Student: How does a small helical binder grip a site made largely of aromatic rings, prolines and exposed backbone, where greasy surfaces and polar groups sit side by side? The target is a YceI family protein from Ramlibacter.

Its sequence is: MNQVQQGTRRAASAVAAILAALSVASCGGGDPYTGLWQGTVDGNRAASAIVLGDGTYYLKYAPSASSPGGLVRGTGEFRGATFTSTDGIDFRFAYPPQAPATARITGKLGGHQTVSGKINAAPFSLTYVKPFDPDARLADLAGSYPGEVTFSLGLRQTTFDVTADGKLSTVLNGCTITGQVVPRNDDAFDLTIQFAGSPCVFPGAVFRGAALYSHDLQQLDAAVVNASFGQAITFTASRKQP

The starting minibinder, with 64 residues, is: MDLLLKQLAFEISMMPPDEVIFPPKEWLLRKFGPDGERRFAEFMRKNIGDDPEKLAALERYLRA

Here is the predicted structure of the unmutated complex.
Amino acid sequence: MNQVQQGTRRAASAVAAILAALSVASCGGGDPYTGLWQGTVDGNRAASAIVLGDGTYYLKYAPSASSPGGLVRGTGEFRGATFTSTDGIDFRFAYPPQAPATARITGKLGGHQTVSGKINAAPFSLTYVKPFDPDARLADLAGSYPGEVTFSLGLRQTTFDVTADGKLSTVLNGCTITGQVVPRNDDAFDLTIQFAGSPCVFPGAVFRGAALYSHDLQQLDAAVVNASFGQAITFTASRKQP
Amino acid sequence: MDLLLKQLAFEISMMPPDEVIFPPKEWLLRKFGPDGERRFAEFMRKNIGDDPEKLAALERYLRA
């Protein structure tokens, strides 16, 4: 063993011990798997997921030539390198509609922070991308967000307006949608939206989910669901510059 | 209330009035049985009745 390897090993051991102690002392909202994940479902369908500090996840997957895209929401946890979720609901972006399906996820964490496994019978592979933005403050979200909304086969363009206290609103095909953004302890946001009365046919319907804000991109990404309606809605938009 | 009927009403309510797409009638038969078209019509009339353009489109679809 040469002197460089031995010297590096001694210095790395001292630094590793300090970092290991700091890592063990880190708890609360600092789960190392909390944040954004990206990869594929069924081998070639693009997928992205957010995992919240309490183990709630929202996984969006692209359509294929033969199957609709959708959103899976559930809760899961790691036990060692094994991720398990037994309460997942798969909301398909299809018309005519498909009832939501149950989704069971089992995965193994491997190298490069990649989780691979199955959602029901479909293989998936997701790689950790980044944590939620710790600098995102509720007041920082204020602004006008032209973007894309998904809740069926197609994309819809709309502009969400967000106030400094987290009130959110848009009009989509004459229907007024309002909501509230609330900070979480994991640097993501809780999101609630509801549909106004006429011409929205579901007055008082409430969709609940999560949002993340990328301060460097001034981008808002959100996913919400309502199981009683068998529906999910996703939104991605960048704040319009003042 | 049938979940598929609620999903249909949601999707149709979000469509522009001049671009409504109704489900194929054979799909209604398959999902809801012999009464499927009648059940769909009753549910839609109740839930889109505030939109006369969509209601007119529904009646054209039912007659087709």

Tutor: All structures and binding outcomes here are computed, not measured. The binder's first helix lies across the site, with F10 and M14 against the target's aromatic cluster, including F151 and F195. The binder's L4, L8, P23 and W27 meet the target loop running from Y95 to A99. Each candidate is compared with the parent, the best design so far.

Student: Does D51->Y bring about stronger predicted binding than the starting design has?

Tutor: Yes, stronger binding is predicted. The binder's D51, in a loop, has no lasting contact with the target, whereas tyrosine rests against the target's P199. Aromatic rings pair well with proline, which probably explains the gain. This candidate becomes the parent.

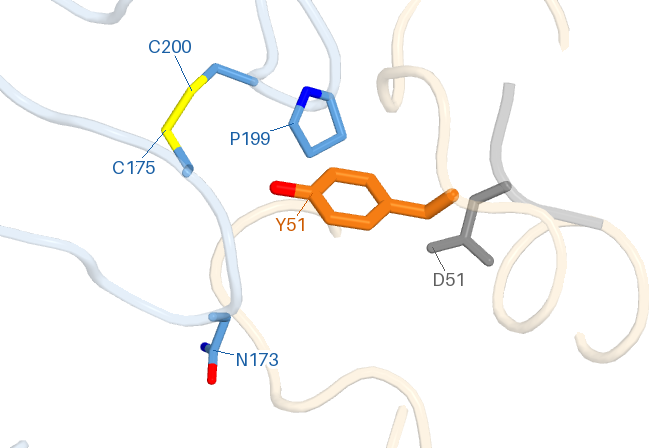
D51->Y near the target's N173, C175, P199 and C200, with the old side chain gray, the new one orange and target residues blue. In every panel, a dashed line is a polar contact in that particular model; only those that persist from model to model count as bonds in the text.

Student: I'd welcome your opinion on whether L4->F pushes predicted affinity up or down.

Tutor: Down. Both side chains reach from the first helix to the target's P97, Q98 and A99, so the contacts don't explain the loss. A rigid ring may fit that loop less well.

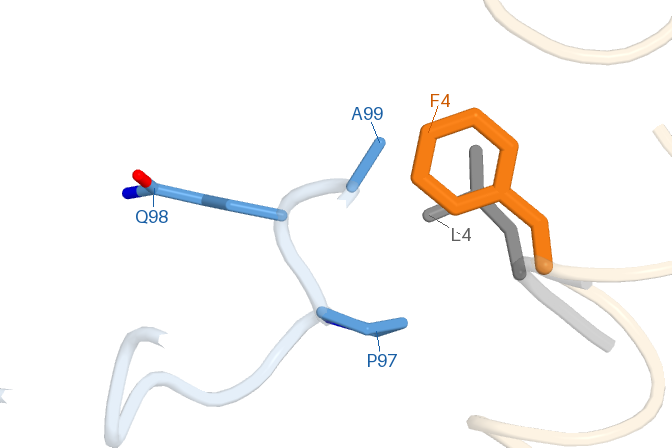
L4->F beside the target's P97, Q98 and A99.

Student: Is it correct that F22->I with W27->V outperforms the parent in modelled binding?

Tutor: Incorrect; it falls far short and cannot be placed reliably on the target. In the parent, loop residue F22 only grazes the target's Y95, while W27, in the second helix, covers the target's P96 and P97. Losing that broad ring is a plausible cause, but the substitutions come together.

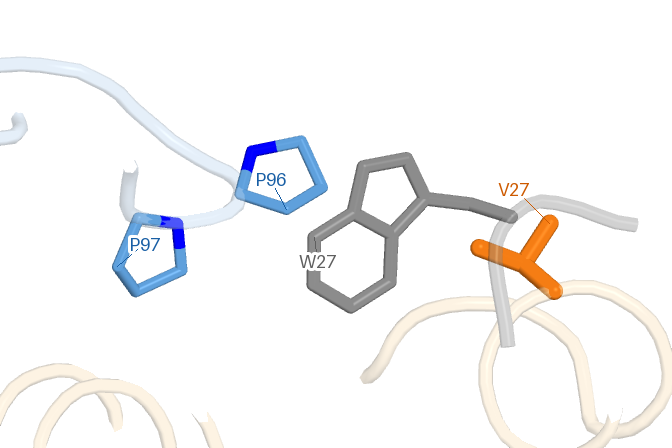
W27->V beside the target's P96 and P97.

Student: Say whether L3->F raises predicted binding.

Tutor: It doesn't; it lowers it. Phenylalanine keeps leucine's contacts with the target's P100, F229 and G230 and adds S228, while other binder residues pick up the target's F151 and F202. These additions leave the decline unexplained: touching more need not mean fitting better.

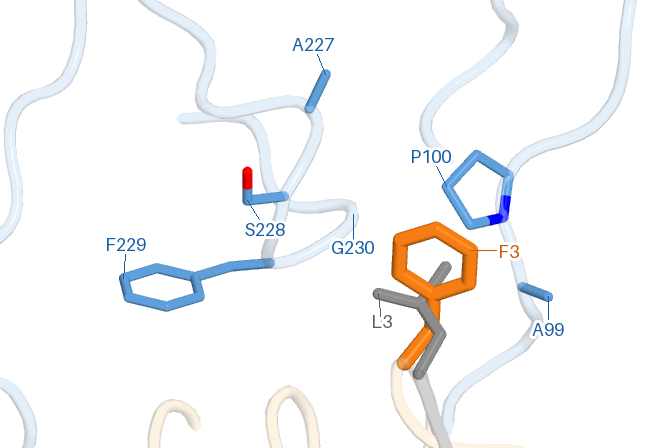
L3->F among the target's P100, S228, F229 and G230.

Student: Can M15->K with F22->L be regarded as beneficial for predicted engagement?

Tutor: No, it is highly detrimental, and no trustworthy binding arrangement emerges. The parent's M15, just past the first helix, lies against the target's Y95 and L153, and its F22 skims Y95. A charge may be unwelcome on that hydrophobic patch, though F22->L could share the blame.

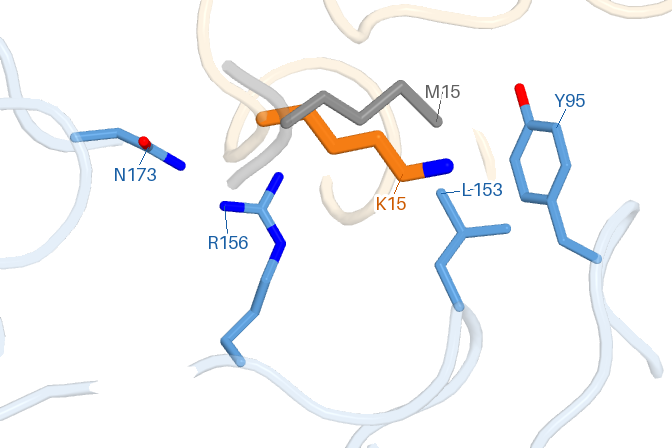
M15->K, overlaid on the earlier design's pose, near the target's Y95, L153, R156 and N173.

Student: Is the L3->P variant expected to bind more tightly than the parent?

Tutor: No; predicted binding is much weaker. Proline gives up leucine's hold on the target's P100, F229 and G230 and merely brushes S228. The binder's Q7 also loses its packing against G230, while its N47 newly meets the target's V201. Proline probably lacks the reach, and may alter the start of the helix.

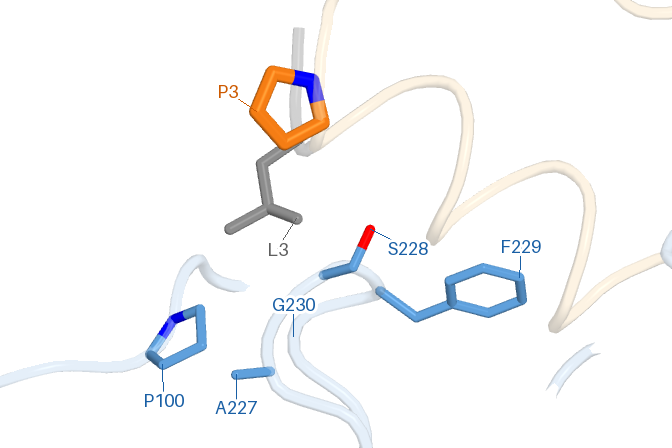
L3->P near the target's P100, S228, F229 and G230.

Student: Does F22->M bring about stronger predicted binding?

Tutor: No; it roughly matches the parent, which stays. Either side chain has only glancing contact with the target's Y95, and the binder's P23 slips off the target's P96 at no evident cost. A ring seems dispensable here, though that doesn't clear isoleucine or leucine in the earlier pairs.

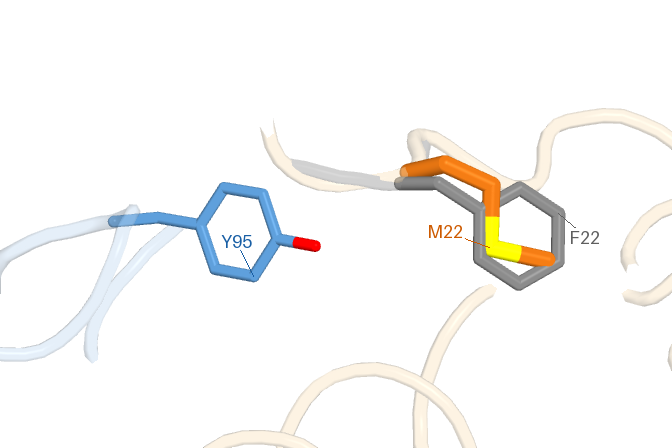
F22->M beside the target's Y95.

Student: Would you expect I21->V to push affinity up or down?

Tutor: Neither direction, it seems, so isoleucine stays. Both versions of this loop residue touch the target's Y95 and hydrogen-bond to it through their own backbone, which needs no particular side chain length.

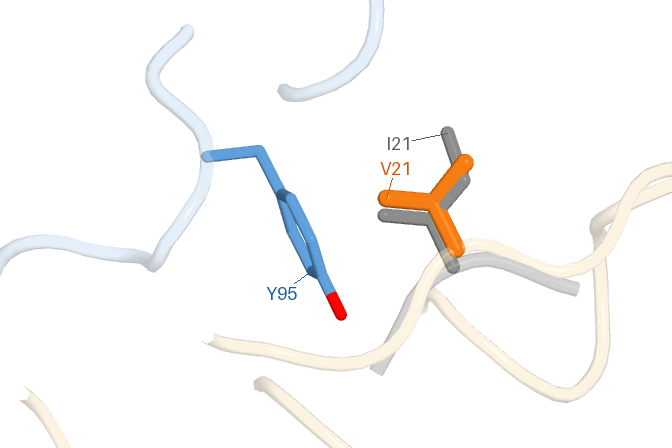
I21->V beside the target's Y95.

Student: Is it correct that Q7->M with K31->Q outperforms the parent in modelled binding?

Tutor: Correct, and both substitutions carry forward. The binder's Q7 hydrogen-bonds to the backbone of the target's Q98 and G230. Methionine forgoes those bonds, keeps contact with P97 and G230, and adds A99 and P100, so a flexible nonpolar chain may suit this hollow better. The binder's E11 also gains the target's P97 and L153, while I21 loses its packing against Y95. Position 31, in the second helix, stays clear of the target, making M7 the likelier contributor, though it isn't isolated.

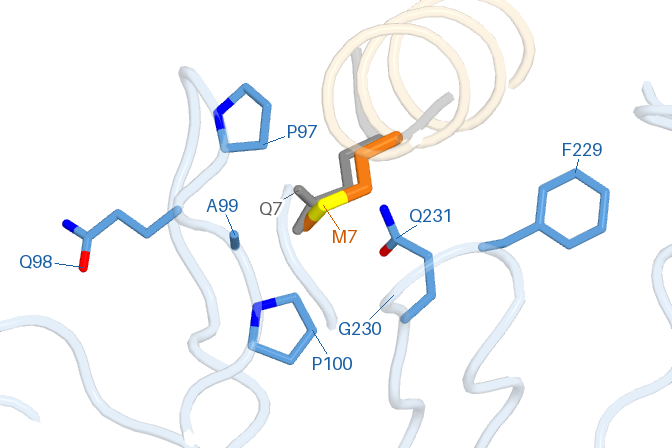
Q7->M among the target's P97, Q98, A99, P100 and G230.

Student: Say whether E11->K with F22->Y raises predicted binding.

Tutor: It doesn't; it lowers it. The binder's E11 hydrogen-bonds to the target's S152 and Q231. Lysine keeps the Q231 bond and adds one to the F151 backbone, but leaves S152 and L153; the binder's M15 loses L153 too. Y22 still only skims the target's Y95. Despite some new contacts elsewhere, losing the S152 and L153 region may be costly, although neither substitution is tested alone.

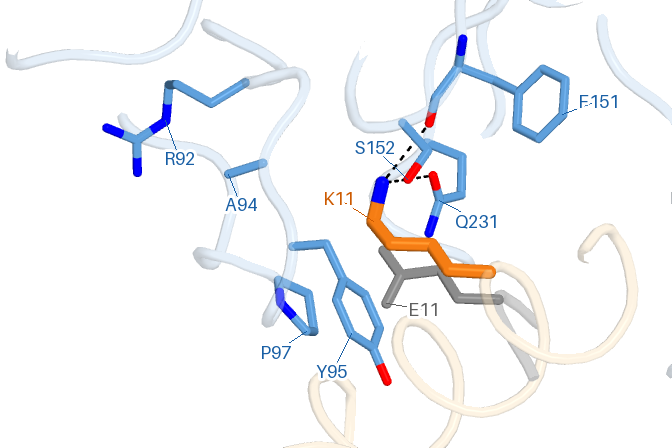
E11->K near the target's Y95, P97, F151, S152 and Q231.

Student: Can M15->F be regarded as beneficial in the predictions?

Tutor: No, it is strongly detrimental. The ring keeps the target's L153 and reaches F151, G154 and R156, with a backbone hydrogen bond to N173, but abandons Y95. The binder's E11 loses Y95 and P97, and M7 shifts from P100 toward Q98 and Q231. I infer that the ring displaces the helix.

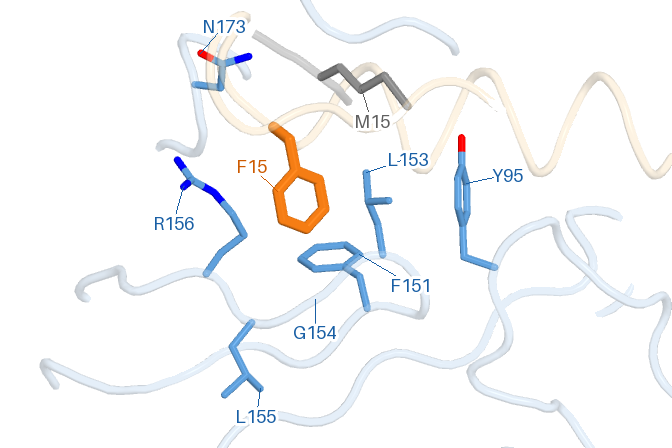
M15->F among the target's Y95, F151, L153, G154, R156 and N173.

Student: Is the variant with A9->L and E11->Q expected to bind more tightly?

Tutor: Yes, tighter binding is predicted, and it becomes the parent. Glutamine keeps glutamate's contacts with the target's Y95, P97 and L153 and its hydrogen bond to S152, but trades the Q231 bond for one to the A94 backbone. An amide can donate to a backbone carbonyl and is cheaper to bury than a charge. The binder's A9 grazes the target's F202, L9 has no persistent contact, and P16 eases away from the target's N173. Leucine could still help within the binder, so the credit belongs to the pair.

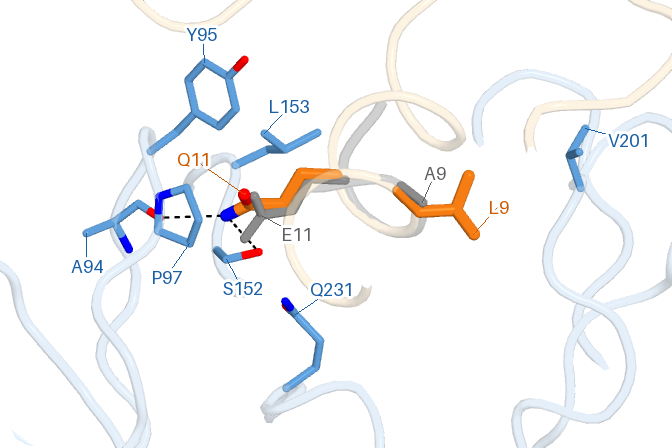
E11->Q and A9->L, with the target's A94, Y95, P97, S152, L153, V201 and Q231.

Student: Does L4->V with M15->L bring about stronger predicted binding?

Tutor: No, it weakens. Valine scarcely reaches the target's P97 and A99, where L4 sits snugly, and L15 keeps the target's L153 but loses Y95. The target's F202 also swaps the binder's S13 and M14 for L9. Both replacements have less reach, and either could be responsible.

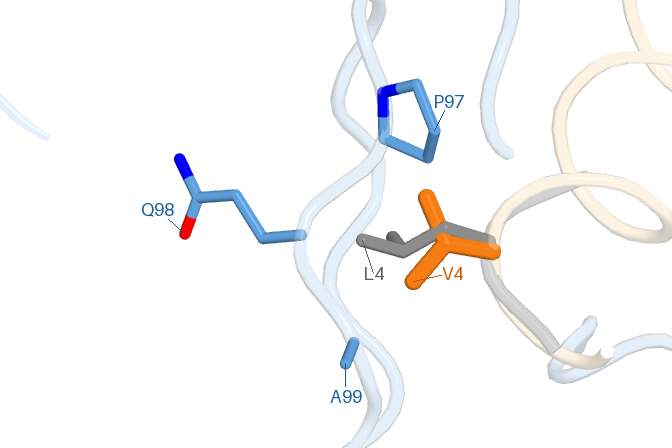
L4->V beside the target's P97, Q98 and A99.

Student: In your opinion, does G49->N push modelled affinity up or down?

Tutor: Neither, apparently. This binder loop position forms no stable contact with the target as either residue, and the parent keeps glycine.

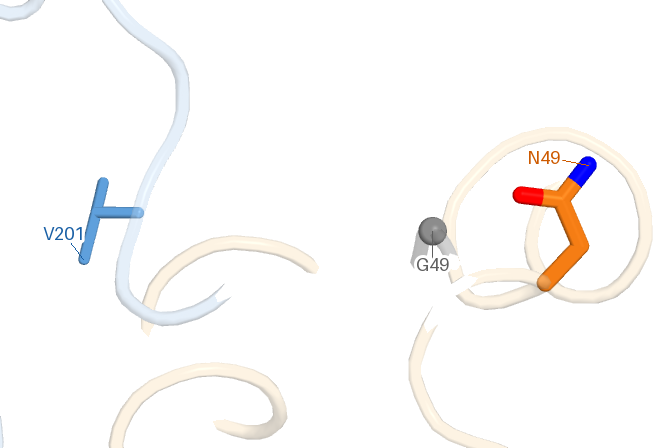
G49->N with the target's V201.

Student: Is it correct that L4->A with L8->Q outperforms the parent in predicted binding?

Tutor: Incorrect; it underperforms by a wide margin. Alanine loses the target's P97 and A99. Q8 still meets the target's Y95 and P97, but offers a polar amide where leucine offers hydrocarbon. The binder's L3 and F10 also lose the target's P100 and F229, respectively. Together, the substitutions probably loosen this hydrophobic face of the helix.

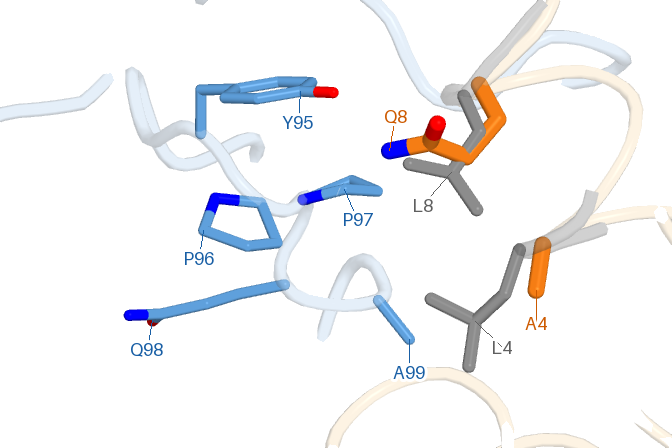
L8->Q and L4->A along the target's Y95, P96, P97, Q98 and A99.

Student: Say whether F10->L with M15->Q raises predicted binding.

Tutor: It doesn't; it lowers it. L10 keeps the target's F202, F207, F229 and Q231 but misses F195, and Q15 keeps L153 but misses Y95. The binder's Q11 loses L153, and M14 loses L172 and its backbone bond to N173. Poorer filling of the aromatic cluster and a polar residue at 15 are both plausible causes.

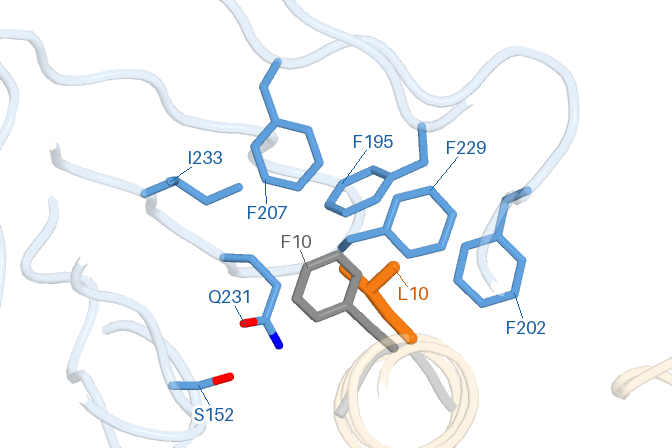
F10->L among the target's F195, F202, F207, F229 and Q231.

Student: Can Q11->Y with P16->E be regarded as beneficial for predicted engagement?

Tutor: No, it is detrimental. Tyrosine keeps the hydrogen bonds to the target's A94 and S152 but exchanges L153 for Q231, and the binder's L3 loses the target's P100. Position 16 hardly meets the target's N173 either way. The ring may be too bulky, or removing proline may relax the binder's loop; the contacts don't settle it.

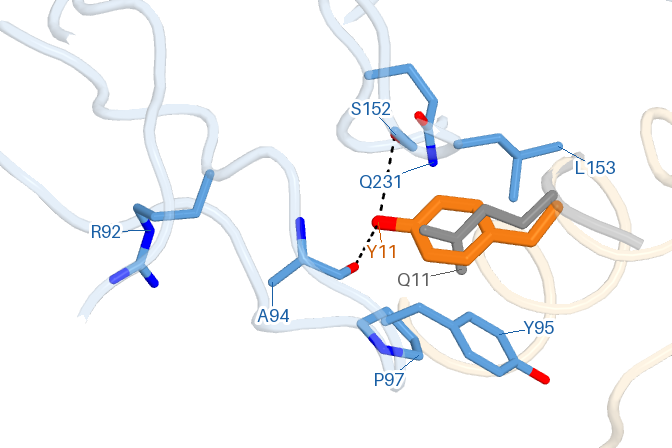
Q11->Y near the target's A94, Y95, P97, S152, L153 and Q231.

Student: Which design comes out best overall?

Tutor: The one carrying D51->Y, Q7->M, K31->Q, A9->L and E11->Q. Its modelled interface is confident, and it is predicted to bind far better than the start.

Its sequence is: MDLLLKMLLFQISMMPPDEVIFPPKEWLLRQFGPDGERRFAEFMRKNIGDYPEKLAALERYLRA

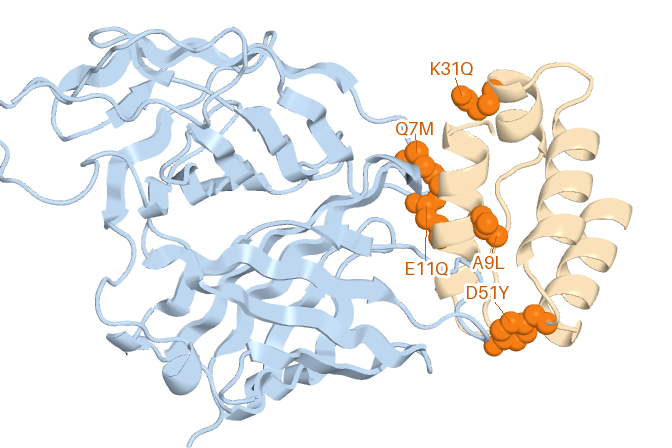
The final complex, with the target pale blue, the binder pale orange and side chains that differ from the start as orange spheres.

Student: So what does this target want from a binder?

Tutor: The predictions favor a closely fitted, mostly nonpolar helix face. That means leucines at binder positions 3, 4 and 8 and methionine at 7 along the target's Y95 to P100 loop, with F10 and M14 in the aromatic cluster. They favor glutamine at 11, bonding to the target's A94 and S152, and methionine at 15, bridging Y95 and L153. Beyond the helix, they favor W27 over the target's P96 and P97, and tyrosine at 51 against P199. Several of these preferences rest on paired substitutions, and M14 is never varied.

Valine at 21, methionine at 22 and asparagine at 49 make little predicted difference. The predictions argue against phenylalanine at 3, 4 or 15 and proline at 3. Less directly, they discourage shortening the hydrophobic anchors or making them polar, and placing lysine or tyrosine at 11.